# Shaping a minibinder for the ribonuclease P protein

How does a small protein grip a surface that mixes oily side chains, positive charges and an exposed strand edge? Each invites different chemistry, and a binder must displace water without stranding polar groups. The target posing this problem is the ribonuclease P protein component from Pseudomonadota.

Target sequence: MGLHAYPKAARLTKTDEFSSVFALRPVRRSRHFVLYVRANGDRPARLGVVIGKKFAKRAVERNLIKRQCRELFRLRQPLLGGRDVLIRLQAKFPRQDVPTVAAFKRICREELAQLFEVATRPLSAPPAATPPQPTAGSTP

Starting binder, 73 residues: SNVRDAHLKKEGDRIYLYFIMDGVRYRYRLYHEDDKWFFIADDGNIVYISADPVFFLMAMSGVGIDDYDVEVQ

The predicted pose of the binder on its target:
């Protein structure tokens, strides 16, 4: 007379639907970085920086990237309201291109400045038929 | 279907993905193997997640995973 467990009524059964909700595409790429932007409603802007250590193995390099992102973000924060901004390092710097820390810093500054300029652009024109881009409203 | 409140938490040495779907709360361990991100759903199916959303969730949750350095402001 065993009591058999009922099927779990709350089991997740739409795995492909979950994957489609997480479809996120880069807004812009530079040679070494990727920019993502997602609307977050009327909240203050947020900045995220993700650095794969295989692309910048030295902590000093990773810290330089983070510092430049913080500085560029802070200076542009009034223009970034209502959006979450992600910068991701996507490529190594060839040794011949960055023989010094100063060269590394200059290349990062040039690319990141351009990406943050793109991030300040209007999120969408209100066209009659354009599908909306994914928003931060599909997450908390 | 609506998915809300998706975020990552580090719990011990494991990373968990939390979200709300159709009013139901879910919590799954997030795996990273062979450059693929996935979790195992209640029915045993593997659900692959593309890397771009995972990077975004790392950043917005302030959770660094393995070989990734993360900063949030």
């Amino acid at each position: 007379m065993g009591l058999h467990a009922y099927p779990k009524a709350a089991r997740l059964t739409k795995t492909d639907e979950f994957s489609s909700v997480f479809a996120l595409r880069p807004v812009r790429r530079s040679r070494h970085f990727v920019l993502y932007v997602r609307a977050n409603g009327d909240r203050p802007a947020r900045l995220g920086v993700v650095i794969g250590k295989k692309f910048a193995k030295r902590a000093v390099e990773r810290n330089l990237i983070k510092r430049q992102c913080r500085e560029l973000f802070r200076l542009r924060q009034p223009l970034l309201g209502g959006r979450d901004v992600l910068i991701r390092l996507q490529a190594k710097f060839p040794r011949q291109d960055v023989p010094t820390v100063a060269a590394f810093k200059r290349i990062c500054r040039e690319e990141l400045a351009q990406l943050f300029e793109v991030a300040t652009r209007p999120l969408s024109a209100p066209p009659a038929a354009t599908p909306p881009q994914p928003t931060a409203g599909s997450t908390p | 279907s609506n998915v809300r409140d998706a975020h990552l938490k580090k719990e011990g040495d494991r990373i968990y993905l939390y979200f709300i779907m159709d009013g139901v709360r879910y919590r799954y361990r997030l795996y990273h193997e062979d450059d693929k991100w996935f979790f195992i759903a209640d029915d045993g199916n593997i659900v692959y997640i593309s890397a771009d959303p995972v990077f975004f969730l790392m950043a917005m949750s302030g959770v660094g995973i393995d070989d990734y350095d993360v900063e949030v402001q």

All structures and binding effects here are model predictions, not experimental findings. Each design is compared with the parent sequence, the best one so far.

## p.Ala41Met

Binder Ala41, on strand 5, only grazes target Leu12. Does a longer methionine help?

Predicted affinity is about the same, so alanine stays. Met41 reaches target Phe18, but that contact apparently adds little.

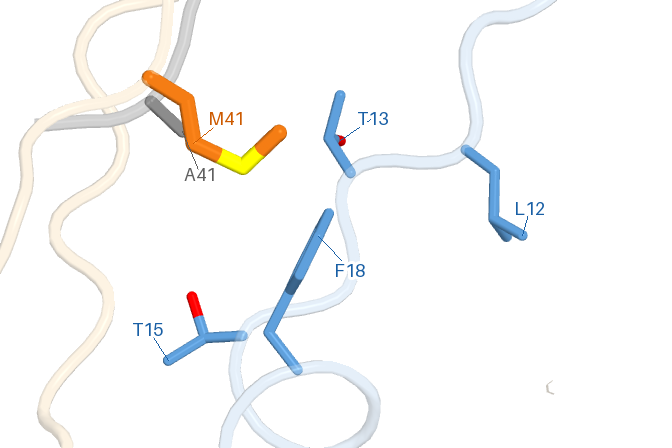
The p.Ala41Met site, with the old side chain gray, the new one orange, and target Leu12, Thr13, Thr15 and Phe18 blue. Only one of the repeated predictions is pictured each time, with dashes for its possible hydrogen bonds; the text goes by what most predictions agree on, which may be fewer bonds.

## p.Ser1Val

The binder's first residue hydrogen-bonds to target Glu17. What happens when valine replaces this serine?

Predicted affinity is lower, and serine stays. Val1 rests against target Glu17 and Val21 in a shifted pose, probably a poor trade for the lost hydrogen bonding.

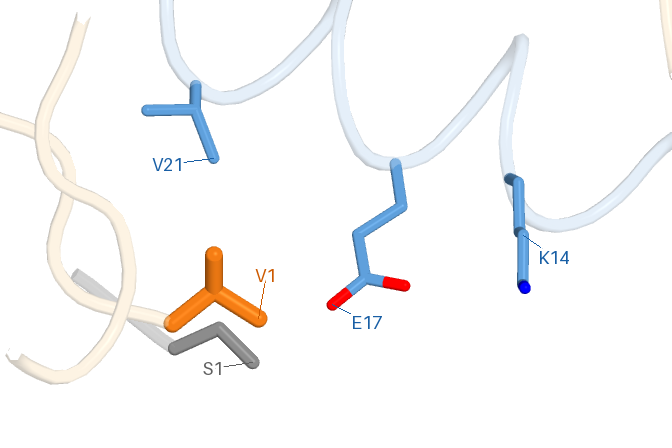
The p.Ser1Val site beside target Lys14, Glu17 and Val21.

## p.Ala59Gly

Ala59, in the binder's helix, lies against target Gly48. What does removing its methyl group do?

This design is more likely to bind, by the model, and becomes the parent sequence. Gly59 only skims the target, while binder Met60 gains contact with target Leu86, and binder Asp69 with target Lys53. Less bulk may let the helix settle more snugly.

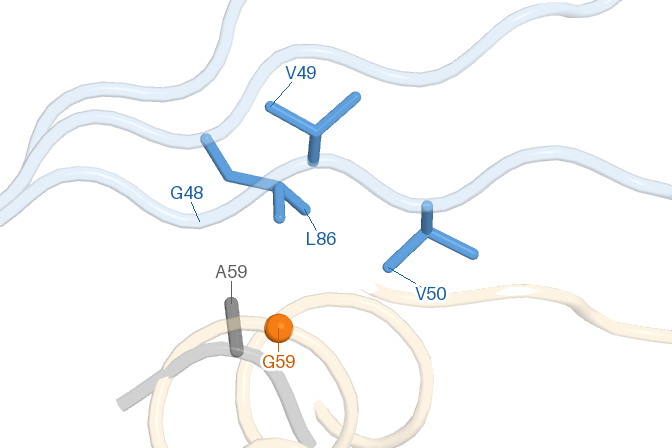
The p.Ala59Gly site with target Gly48, Val49, Val50 and Leu86.

## p.Met60Thr

Next along the helix, Met60 touches target Arg46, Leu47, Asp84 and Leu86. Can threonine do that job?

Predicted affinity is far lower, so methionine stays. Thr60 holds no lasting contact, and the pose shifts. A short, branched side chain presumably lacks the reach.

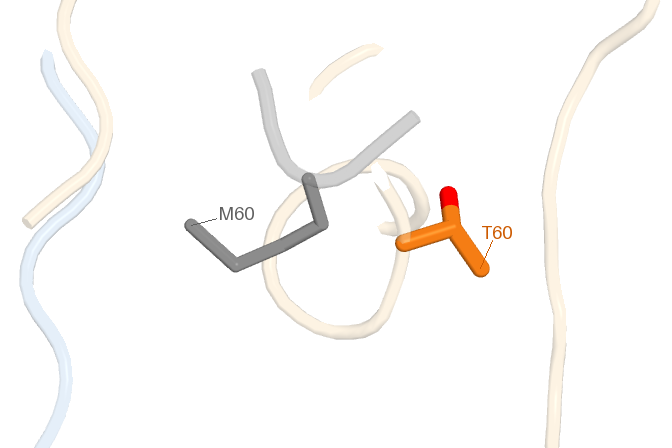
The p.Met60Thr site, with the old binder laid onto the new pose and no target residue near enough to draw.

## p.Pro53Leu

Early in the binder's helix, Pro53 meets target Phe22 and Leu24. How does leucine compare?

Predicted affinity is higher, and the mutation joins the parent sequence. Leu53 contacts target Phe18 and Phe22, although binder Leu57 loses the latter. A larger aliphatic side chain plausibly suits this aromatic patch.

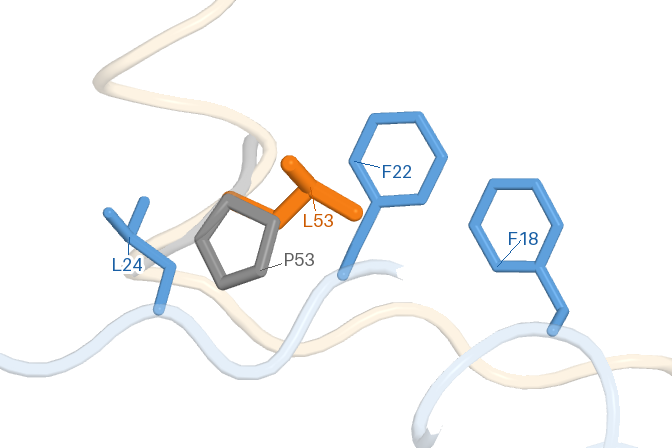
The p.Pro53Leu site with target Phe18, Phe22 and Leu24.

## p.Tyr48Ala

Binder Tyr48, on strand 6, makes a backbone hydrogen bond to target Thr15. Does trimming it to alanine matter?

Predicted affinity hardly moves, and tyrosine is kept. Ala48 only brushes the target, but binder Ser50 gains a backbone hydrogen bond to target Ser19, which may offset contacts lost here and elsewhere.

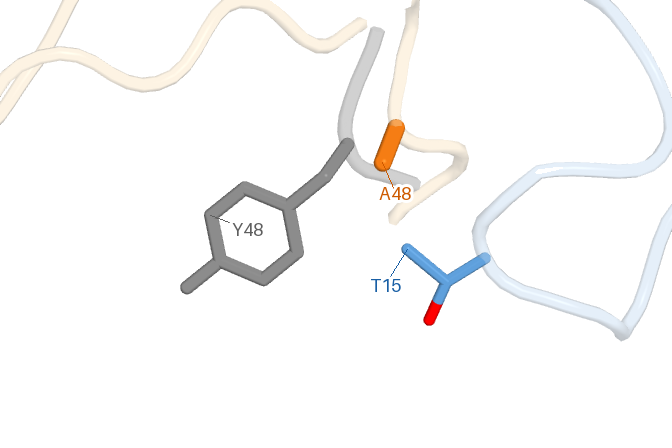
The p.Tyr48Ala site beside target Thr15.

## p.Gly59Glu

Back in the helix, Gly59 lightly touches target Gly48, Val50 and Leu86. How does glutamate fare there, given this basic target?

The design is far less likely to bind, by the model, and glycine stays. No reliable bound arrangement emerges, so new contacts cannot be assigned. A large, charged group probably cannot fit where even alanine is less favored than glycine.

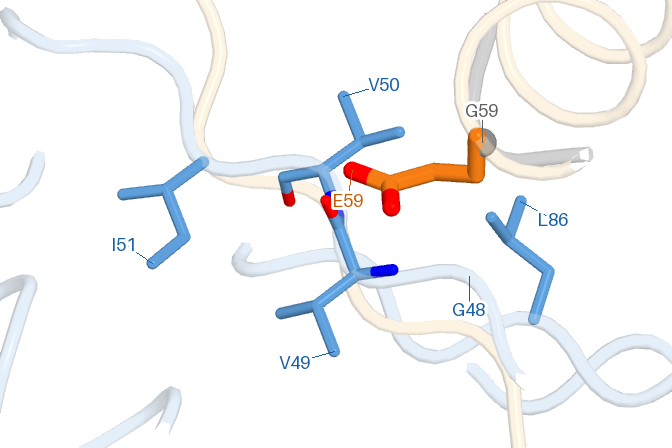
The p.Gly59Glu variant laid onto the earlier pose, with target Gly48, Val49, Val50, Ile51 and Leu86.

## p.Phe55Gly

Phe55, also in the binder's helix, leans on target Arg88. What does glycine do here?

Predicted affinity is much lower, so phenylalanine remains. Gly55 scarcely reaches target Val50 and Leu86, and binder Asp52 gains a salt bridge to target Arg88. Lost packing, perhaps with a loosened helix, is the likely cost.

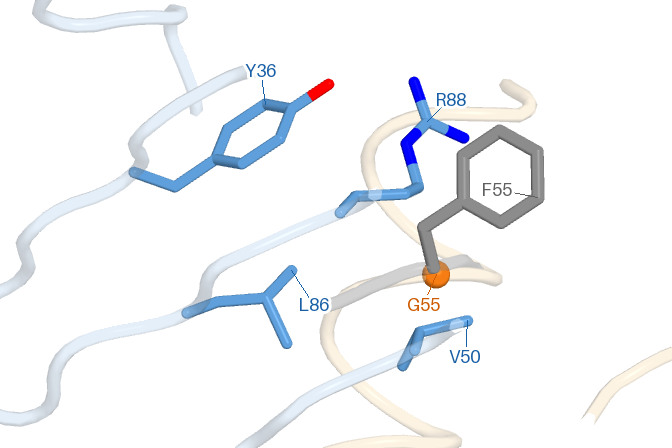
The p.Phe55Gly site with target Tyr36, Val50, Leu86 and Arg88.

## p.Ile65Thr

Ile65 sits in a binder loop without consistent target contact. Can threonine make a difference?

By the model, this design is more likely to bind, and it becomes the parent sequence. Thr65 merely grazes target Lys53, but binder Asp66 gains a backbone hydrogen bond to that lysine, and binder Val70 meets target Val50. The benefit may be indirect, through the seating of the loop and following strand.

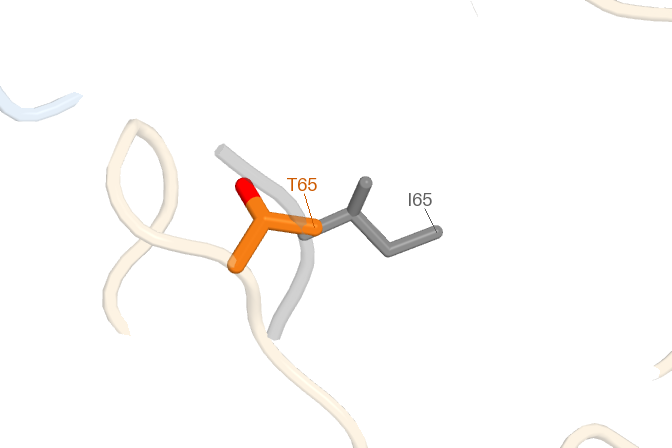
The p.Ile65Thr site, with no target residue near enough to draw.

## p.Glu71Tyr

On binder strand 7, Glu71 pairs its backbone with target Val49, touches target Lys66 and forms a salt bridge with target Arg70. What if tyrosine replaces it?

Predicted affinity is similar, and glutamate stays. Tyr71 keeps the backbone bond and lies against all three residues, so ring packing may compensate for the missing salt bridge.

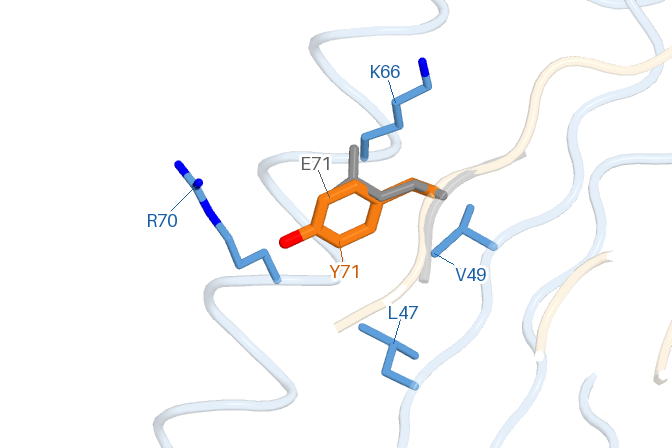
The p.Glu71Tyr site with target Leu47, Val49, Lys66 and Arg70.

## p.Asp43Phe

Asp43, in a binder loop, has no regular partner on the target. Does phenylalanine find one?

The design is about as likely to bind, by the model, and aspartate remains. Phe43 also makes no lasting contact, which probably explains the tie.

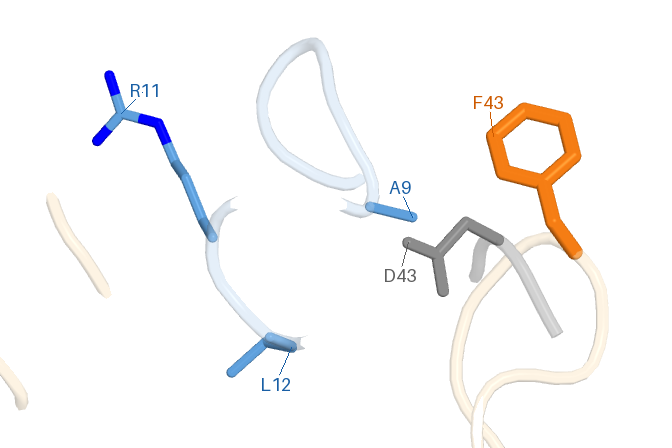
The p.Asp43Phe site with target Ala9, Arg11 and Leu12.

## p.Tyr68Val

Tyr68, on binder strand 7, covers target Val50 and Gly52. How does valine, a good strand former, compare?

Valine gives lower predicted affinity, so tyrosine stays. Val68 only skims the target strand, and binder Val70 loses target Val50. The broad ring seems to supply coverage that valine cannot.

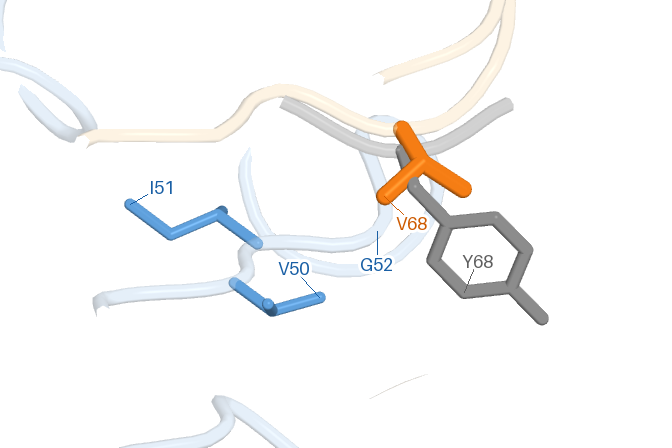
The p.Tyr68Val site beside target Val50, Ile51 and Gly52.

## p.Phe55Met

Binder Phe55 still rests on target Arg88. Can methionine stand in for the ring?

Predicted affinity is essentially unchanged, and phenylalanine is retained. Met55 also lies against that arginine. Binder Asp52 gains the same salt bridge as with glycine, suggesting that side-chain bulk is what separates the two outcomes.

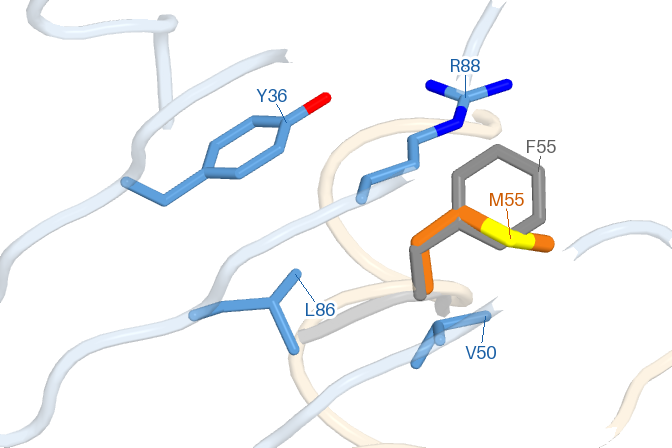
The p.Phe55Met site with target Tyr36, Val50, Leu86 and Arg88.

## p.Phe39Gln

In the parent sequence, Phe39 on strand 5 no longer touches the target steadily. Would polar glutamine serve better?

Predicted affinity stays level, and the mutation is not kept. Gln39 hydrogen-bonds to target Thr15, perhaps only repaying the cost of shedding water.

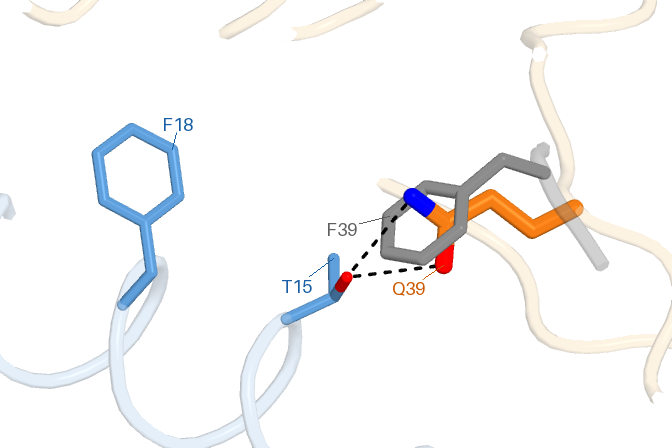
The p.Phe39Gln site with target Thr15 and Phe18.

## p.Asp66His

Binder loop residue Asp66 hydrogen-bonds through its backbone to target Lys53. What follows from exchanging it for histidine?

Little changes in predicted affinity, so aspartate stays. His66 makes the same backbone bond, which apparently needs no negative side chain.

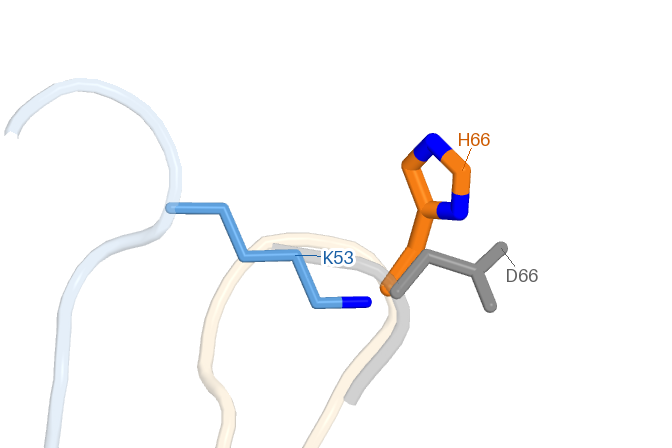
The p.Asp66His site beside target Lys53.

## p.Phe39Trp

With binder Phe39 lacking a steady target partner, does the larger tryptophan help?

By the model, binding is about equally likely, and phenylalanine remains. Trp39 reaches target Phe18, but as with binder Met41, extra contact there seems to add little.

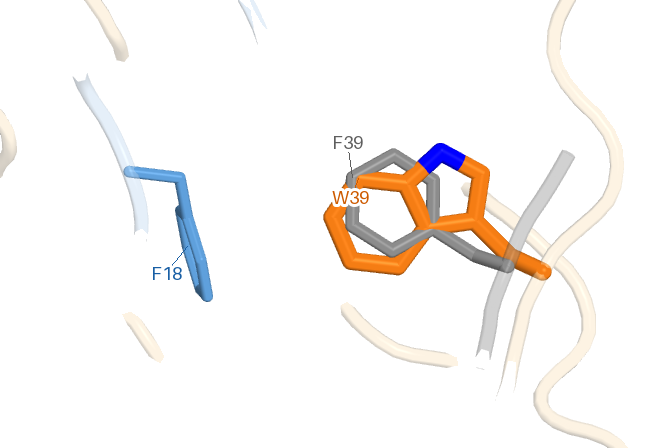
The p.Phe39Trp site beside target Phe18.

## p.Phe39Leu

What about replacing the same unengaged Phe39 with the smaller leucine?

Predicted affinity is again comparable, and the parent sequence stands. Leu39 just brushes target Thr15. This position appears tolerant of both size and polarity.

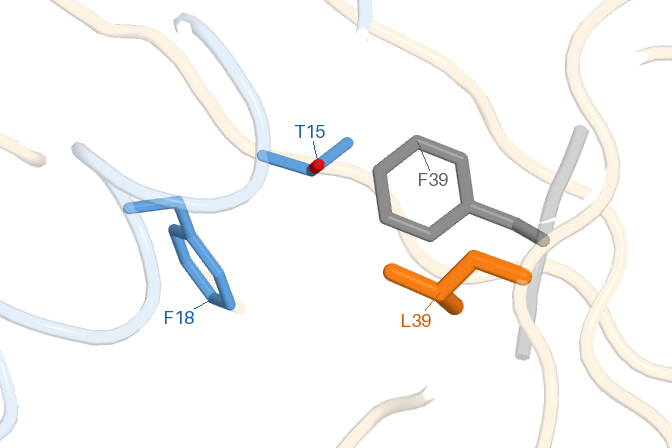
The p.Phe39Leu site with target Thr15 and Phe18.

## p.Pro53Leu + p.Ala59Gly + p.Ile65Thr

The best design carries these three mutations. Its predicted affinity is far higher than the starting binder's, and its interface is modelled with confidence.

Final sequence: SNVRDAHLKKEGDRIYLYFIMDGVRYRYRLYHEDDKWFFIADDGNIVYISADLVFFLMGMSGVGTDDYDVEVQ

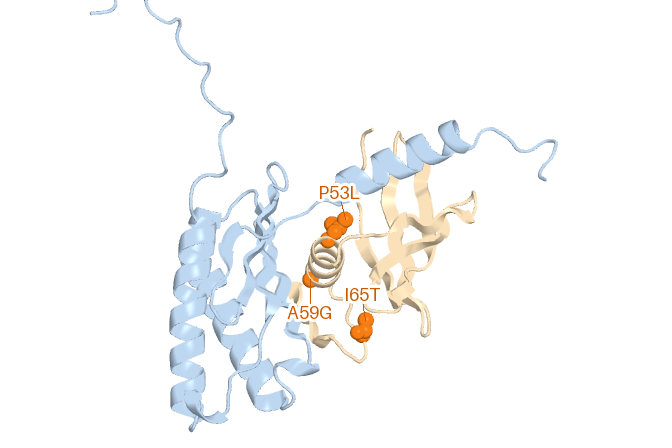
The whole final complex, with the target pale blue, the binder pale orange and the side chains changed from the start as orange spheres.

What, then, does this target want? The predictions favor a binder strand running along the target's strand edge. Binder residues 67, 69, 71 and 73 bond backbone to backbone with target Lys53, Ile51, Val49 and Leu47, and a broad side chain at binder position 68 covers target Val50 and Gly52. Binder Asp69 and Glu71 meet positive charges, although the first is untested and tyrosine can replace the second. In the preceding loop, threonine is favored over isoleucine at 65.

On the binder's helix, the predictions favor leucine at 53 against the target's hydrophobic patch, phenylalanine or methionine at 55, glycine at 59 and a long methionine at 60. Binder Asp52 and Phe56 also sit in the interface but are never varied. At the binder's tip, hydrogen-bonding serine is preferred to valine.

By the model, the changes to avoid are adding bulk or charge at binder position 59 and shortening the side chains at 55, 60 or 68. The mutations tried at 39, 41, 43, 48 and 66 make little predicted difference, even when they add a contact.